# Antibody edits against an actinomycete polyketide cyclase family protein

The target was an Actinomycetes protein, or possibly one domain of it, from the polyketide cyclase / dehydrase and lipid transport family.

Target sequence: MVDSTWICARPAVVAAIVADPANWRRWWPELDLEADELRGDKGVRWTVRPTASGESGSMEIWLEPAFDGVVLHYFLRVDAAGDRPMQRRRQTRLTHFHRRRAKGTFWALADQLDPSRTARIGAPR

The site lay mostly on the target's strands, with neighbouring loops and helices. It combined aromatic residues, including Trp6, Trp62 and Phe67, with charged ones such as Arg39, Lys42, Glu60, Asp68 and Lys103.

Starting antibody Fv: VH: QVQLVQSGAEVKKPGASVKVSCKASGYTFNATTMNWVRQAPRQGLEWMGMILPSEGFTRYAQKFKDRVTMTRDTSTSTVYMELSSLRSEDTAVYYCARLSLYSEGREGIFYWGQGTLVTVSS VL: DIVMTQTPLSLSVTPGQPASISCRSSESLLYDDDDTYLYWYLHKPGQPPQLLIYLGSNRASGVPDRFSGSGSGTDFTLKISRVEAEDVGVYYCMQHLYGRATFGGGTKVEIK

In silico complex, binder last:
Amino acid sequence: MVDSTWICARPAVVAAIVADPANWRRWWPELDLEADELRGDKGVRWTVRPTASGESGSMEIWLEPAFDGVVLHYFLRVDAAGDRPMQRRRQTRLTHFHRRRAKGTFWALADQLDPSRTARIGAPR
Amino acid sequence: QVQLVQSGAEVKKPGASVKVSCKASGYTFNATTMNWVRQAPRQGLEWMGMILPSEGFTRYAQKFKDRVTMTRDTSTSTVYMELSSLRSEDTAVYYCARLSLYSEGREGIFYWGQGTLVTVSS
Amino acid sequence: DIVMTQTPLSLSVTPGQPASISCRSSESLLYDDDDTYLYWYLHKPGQPPQLLIYLGSNRASGVPDRFSGSGSGTDFTLKISRVEAEDVGVYYCMQHLYGRATFGGGTKVEIK
């Protein structure tokens, strides 16, 4: 699952927020995250450790410096552990859930860091 | 695999407008920027601007900002570039190009459409 | 905008001989003391640009090892150790830092 969000804020400001473990627990309470690379202003890479259901993978935020802000690129891959692939219906539901939460989380961050955002880009999405 | 399929060649008169489409497949359309680059026969490659499809957010090169509009249709995974007040020097091949996804392990790489020839002649 | 200045304008090279193309940026392309956002493309008529080198010195998939990119900060070089017939075309350096892409003026490489 991948997504991108425009955030009108300096890279260092956004980077500090995404690098704070307290935010990870708030944003992703069901994921067991281990940061395996902190990239300064470029973002964070995580290992997603196995869940109780045996799912594991990787997660990443890349902060692309652009114009007067950043494009926040979000990547999440979670696969079934062991020899059996995850059921297609469950994979679809998890992908939809994670996409929806990621978008809501990062839109809220964009609004917080740029209070004029809604007026500048128009009506609610 | 990833594909960017552009609309067909067009012939226009000076003063008209052209709208080129770029339909994306094989990746998550909202996950990265779409760029437009042109190449005129006697000129080099020239970046025209970008759109972030998830937001409809756009930025244009200064040279084109008064004449170019980029839009998208998320239901069809298609971006559009419209260039108005065409001149003979706007004769070029127009490329859409998506920026690489970070999951592809290579930052800042463009993946290109096949190009659309726009000919502006009287 | 970051201006890219590319030299020479053209090269005429005997097959099997080396070629070298220079590119200079008006600002440093090094970001966060990490990656350098400099790219090299080969553009042939009727085809989209073909990526050769990304992030200063990395060869793209399928690009022969006779191509190498080097340089730092604002000065960059593309080298072709032994020019072959399929290497004919126009070479561009490109920067993609801060959301805008800008290209060098191009270097046409021809076989003697």

Numbering is sequential along each chain, and antibody residues are marked VH or VL. All structures and binding outcomes described here were computed rather than measured. Each round was compared with the parent sequence, the best design up to that point.

## Round 1: VH Leu99Tyr

VH Leu99, in CDR-H3, only grazed target Trp62 and Glu64. With tyrosine there, predicted affinity was far lower, and no reliable pose emerged. The larger ring may not have fitted.

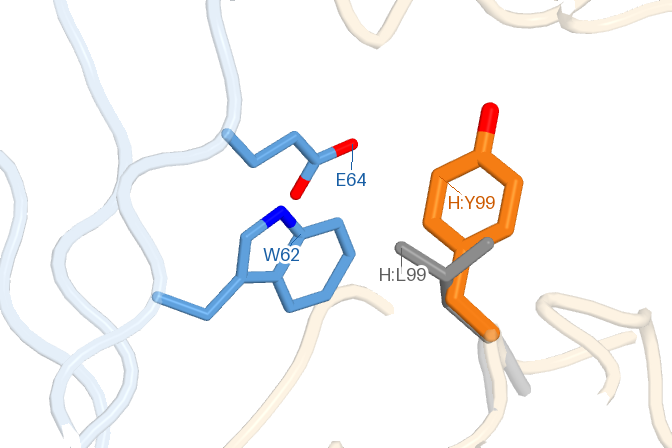
VH Leu99Tyr near target Trp62 and Glu64, with the old side chain gray, the new one orange and target residues blue. In every panel, a dashed line is a polar contact in that particular model; the text follows the consensus of the predictions, so the two can differ.

## Round 2: VH Glu55Arg

VH Glu55, in CDR-H2, formed a salt bridge with target Lys103 and a hydrogen bond to Trp107. Reversing its charge lowered predicted affinity greatly. The complex could not be modelled with confidence, plausibly because attraction to the lysine had become repulsion.

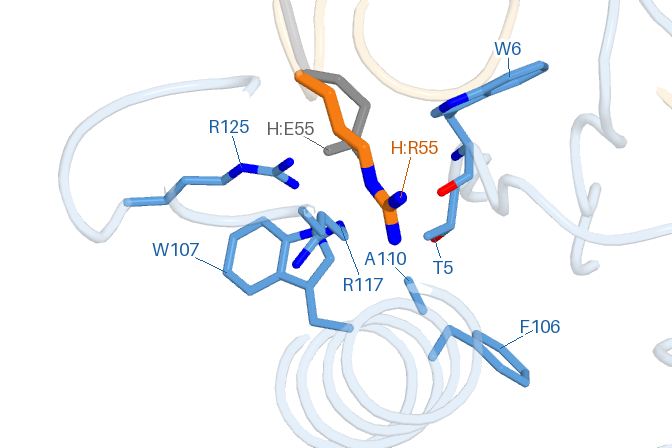
VH Glu55Arg with target Trp6, Trp107 and Arg117.

## Round 3: VH Thr28Ile and VL Tyr31Leu

VH Thr28, in CDR-H1, rested against target Val2, while VL Tyr31, in CDR-L1, lay against target Lys42 and Pro65. The pair gave much lower predicted affinity and an uncertain pose. Losing the flat aromatic surface may have hurt, but neither edit was tested alone.

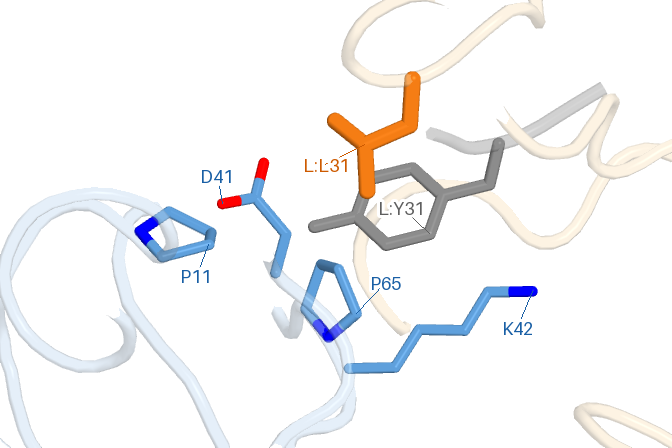
VL Tyr31Leu beside target Asp41, Lys42 and Pro65.

## Round 4: VH Glu55Asp and VL Asp32Ser

VH Glu55 linked target Lys103 and Trp107. VL Asp32, in CDR-L1, hydrogen-bonded to the backbone of target Asp41 despite their like charges. Predicted affinity was far lower, with no dependable pose. Aspartate keeps the charge of VH Glu55 but may have lacked its reach, though the serine could also have been responsible.

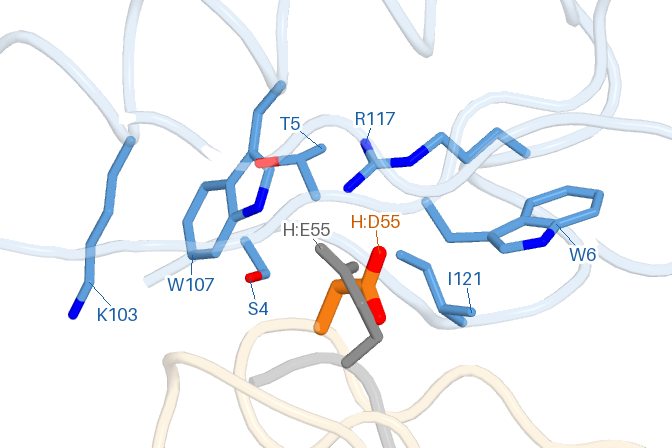
VH Glu55Asp with target Lys103 and Trp107.

## Round 5: VL Tyr37Lys

VL Tyr37, in CDR-L1, made a hydrogen bond to target Lys42. Lysine brought much lower predicted affinity and left the antibody's placement unclear. Removing the ring and setting a positive charge near the target lysine were both possible causes.

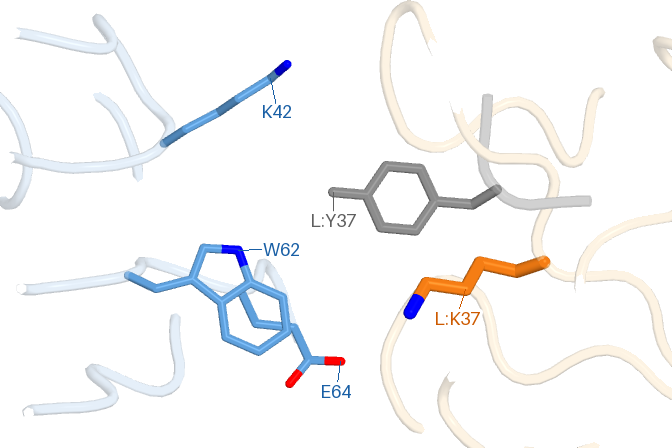
VL Tyr37Lys near target Lys42, Trp62 and Glu64.

## Round 6: VL Tyr37Ala

The same partner of target Lys42 was trimmed to alanine. Again predicted affinity was far lower, without a trustworthy pose. Charge repulsion could not explain both variants, which suggested that the tyrosine itself mattered, perhaps by supporting nearby loops.

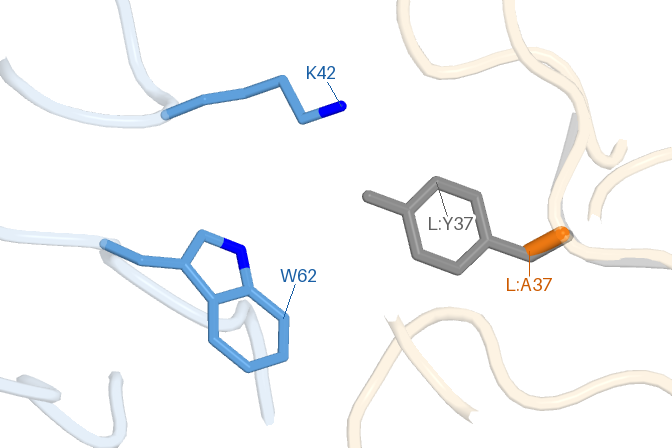
VL Tyr37Ala near target Lys42 and Trp62.

## Round 7: VH Glu55Asp and VH Arg59Trp

In CDR-H2, VH Glu55 paired with target Lys103, while VH Arg59 lay against target Phe67 and paired with Asp68. Together the edits lowered predicted affinity sharply, and the binding geometry was unresolved. Both salt bridges may have suffered, although the effect of VH Glu55Asp alone remained unknown.

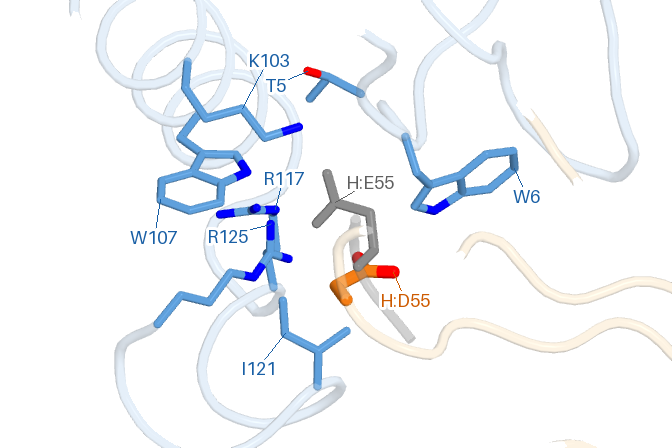
VH Glu55Asp with target Lys103, Trp107 and Arg117.

## Round 8: VH Tyr102Pro

VH Tyr102, in CDR-H3, hydrogen-bonded to target Arg39, Arg45 and Glu60 and leaned on Trp62. Predicted affinity was higher with proline, and this variant replaced the starting design as the parent sequence.

The proline sat against target Trp62 and His73. The tyrosine's hydrogen bonds disappeared, as did one from the VH Ala31 backbone to target His73. A compact nonpolar ring that stiffens the loop may have been worth more than polar contacts that compete with water.

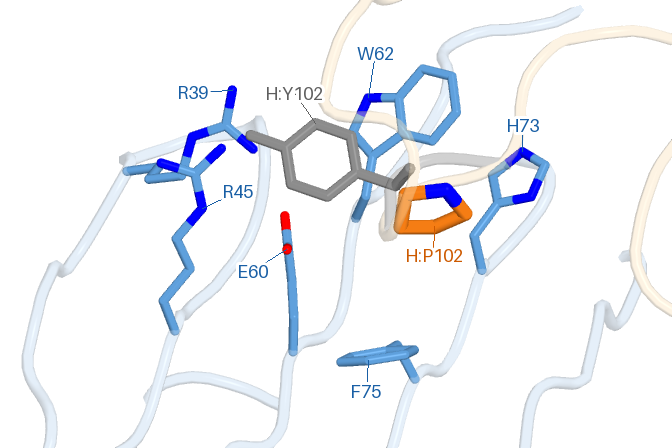
VH Tyr102Pro among target Arg39, Arg45, Glu60, Trp62 and His73.

## Round 9: VH Thr58Ser and VH Glu107Phe

VH Thr58, in CDR-H2, had no consistent contact with the target. VH Glu107, in CDR-H3, formed salt bridges with target Arg39 and Lys42 and touched Trp62. This variant had lower predicted affinity than the parent sequence.

Neither new residue engaged the target steadily. VH Arg106 came near the like-charged target Lys42, and VH Leu52 and VL Tyr31 lost some packing. The missing salt bridges seemed the likelier cause, but the edits were not separated.

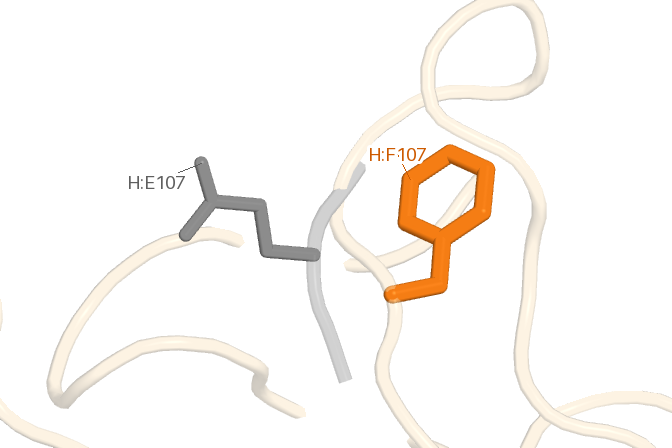
VH Glu107Phe, with no target residue near enough to be drawn.

## Round 10: VH Glu107Phe and VL Arg100Pro

VH Glu107 bridged target Arg39 and Lys42, and VL Arg100, in CDR-L3, flanked target Phe67. Replacing both made predicted affinity far lower, with no credible pose. Beyond the loss of the acid, proline may have distorted CDR-L3.

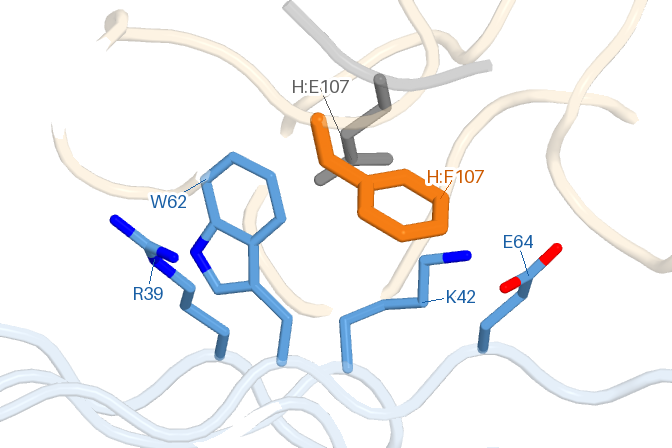
VH Glu107Phe with target Arg39, Lys42 and Trp62.

## Round 11: VH Leu52Ile

VH Leu52, in CDR-H2, nestled against target Thr5, Trp6 and Val71. Its isomer gave lower predicted affinity.

Isoleucine still touched target Trp6 and Val71 but met Ser4 in place of Thr5. Elsewhere, CDR-H3 lost packing against target His73 and Phe75, and VL Tyr37 lost its hydrogen bond. Branching closer to the backbone may have shifted how the whole antibody sat.

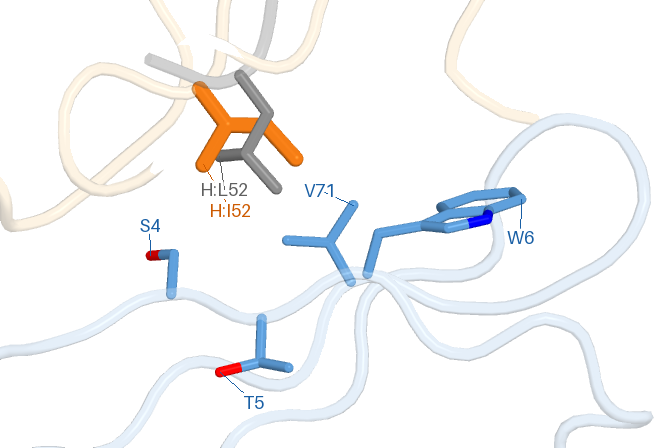
VH Leu52Ile beside target Ser4, Thr5, Trp6 and Val71.

## Round 12: VH Phe57Gln and VH Arg59Glu

VH Phe57, in CDR-H2, contacted target Trp6 and Phe67, while VH Arg59 touched target Phe67 and paired with Asp68. Predicted affinity came out far lower.

Glutamine kept the same neighbours. Glutamate hydrogen-bonded to the backbone of target Phe67 but sat near the acidic Asp68, and several other contacts shifted. Charge repulsion and lost aromatic packing probably outweighed any gains, in unknown proportions.

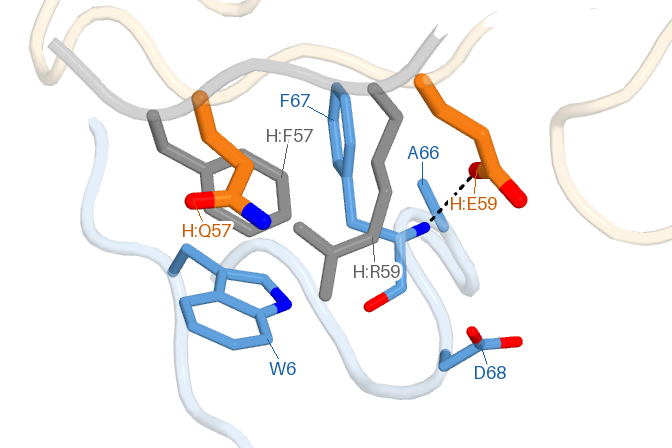
VH Phe57Gln and VH Arg59Glu near target Trp6, Phe67 and Asp68.

## Round 13: VH Glu107Gln and VL Tyr98Ile

VH Glu107 paired with target Arg39 and Lys42. VL Tyr98, in CDR-L3, covered target Pro65 and made backbone-to-backbone hydrogen bonds with Pro65 and Phe67. The result was much lower predicted affinity.

Neither replacement held a stable contact. Like phenylalanine, glutamine lacks the charge needed for the salt bridges. The CDR-L3 backbone bonds also vanished, suggesting that the loop had moved, though either edit could have caused this.

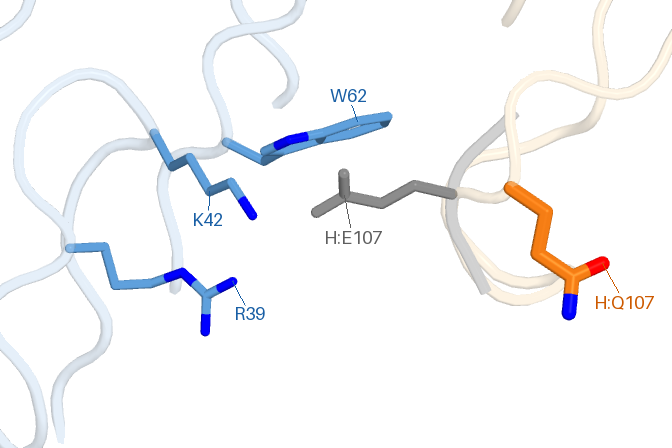
VH Glu107Gln with target Arg39, Lys42 and Trp62.

## Round 14: VL Tyr37Asp and VL His96Asn

VL Tyr37 hydrogen-bonded to target Lys42, and VL His96, in CDR-L3, brushed target Glu64. Predicted affinity was far lower and the pose uncertain. This fitted a need for the tyrosine's bulk that even a complementary charge could not meet, although the asparagine may have contributed.

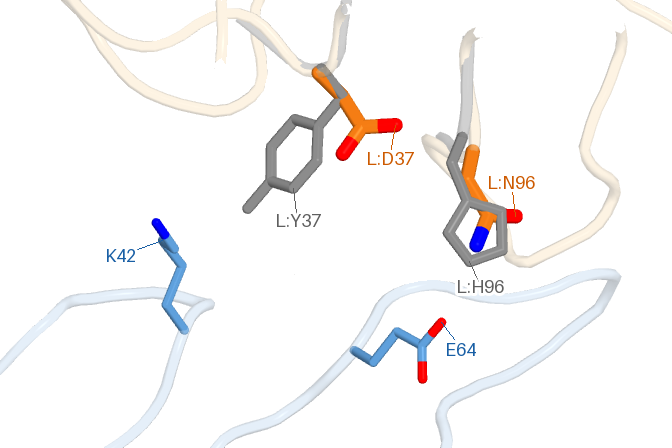
VL Tyr37Asp and VL His96Asn near target Lys42 and Glu64.

## Round 15: VH Leu99Thr

VH Leu99 made only glancing contact with target Glu64. Threonine lowered predicted affinity greatly and yielded no reliable complex. So little contact did not explain the result. Since a larger and a smaller residue had both fared badly, leucine may have helped shape CDR-H3.

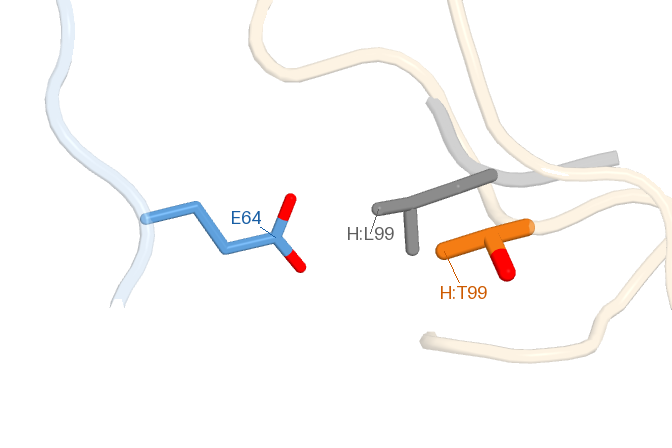
VH Leu99Thr near target Glu64.

## Round 16: VH Gly56Leu and VH Ser103Arg

VH Gly56, in CDR-H2, had no lasting target contact, while VH Ser103, in CDR-H3, touched target Phe75. The pair gave higher predicted affinity, and both edits were kept.

Arginine retained the contact with target Phe75, formed a salt bridge with Glu60 and hydrogen-bonded to the backbones of Trp46 and Met59. Leucine found no steady partner, so the long, positive arginine was the likelier contributor, though it was not tested alone. VL Tyr37 lost its hydrogen bond, hinting that its value lay more in its ring.

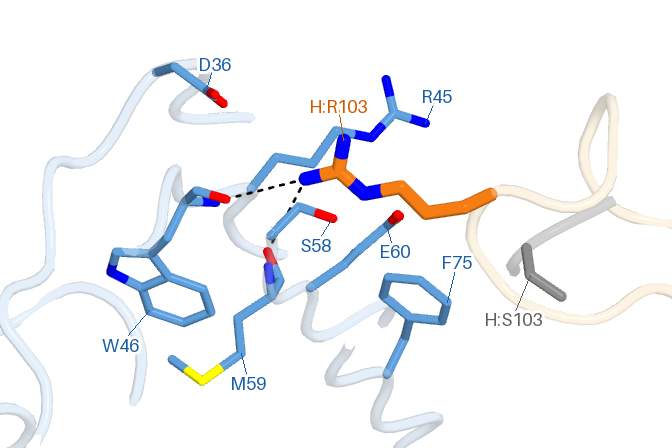
VH Ser103Arg among target Trp46, Met59, Glu60 and Phe75.

## The final design

The best design carried VH Gly56Leu, VH Tyr102Pro and VH Ser103Arg, with VL unchanged. Its predicted affinity was far higher than that of the starting design, and its interface was modelled with moderate confidence.

Final sequences: VH: QVQLVQSGAEVKKPGASVKVSCKASGYTFNATTMNWVRQAPRQGLEWMGMILPSELFTRYAQKFKDRVTMTRDTSTSTVYMELSSLRSEDTAVYYCARLSLPREGREGIFYWGQGTLVTVSS VL: DIVMTQTPLSLSVTPGQPASISCRSSESLLYDDDDTYLYWYLHKPGQPPQLLIYLGSNRASGVPDRFSGSGSGTDFTLKISRVEAEDVGVYYCMQHLYGRATFGGGTKVEIK

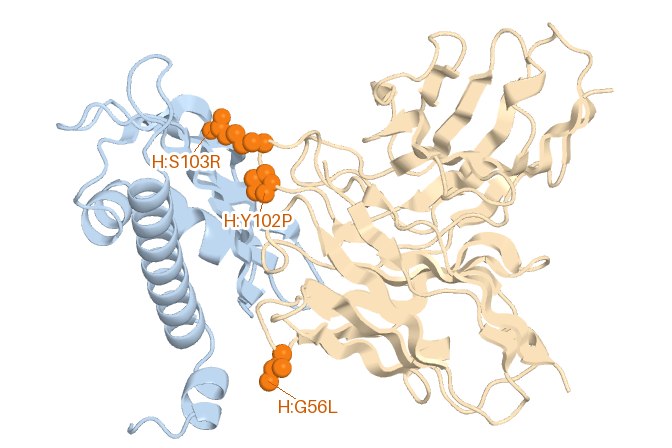
The final complex, with the target pale blue, the antibody pale orange and side chains that differ from the start as orange spheres.

## What this target wants from a binder

The predictions favored a compact proline at VH 102 against target Trp62 and His73, and probably arginine at VH 103 reaching target Glu60. They also favored keeping complementary charges: VH Glu55 for target Lys103, VH Arg59 for target Asp68, and VH Glu107 for target Arg39 and Lys42. The last two preferences rested on paired edits.

Nonpolar packing came from VH Leu52 and VH Phe57 around target Trp6, and from VL Tyr31 and VL Tyr98 on target Pro65. VH Trp47 and VH Met50 lay against target Phe67, and VL Asp34 and VL Asp35 paired with target Lys42, but these four were never edited.

The predictions argued against reversing or removing paired charges, stripping aromatic rings from the interface, or changing the branching at VH 52. They also disfavored every replacement tried for VH Leu99 and VL Tyr37, so sparse contact with the target did not make a position safe to edit.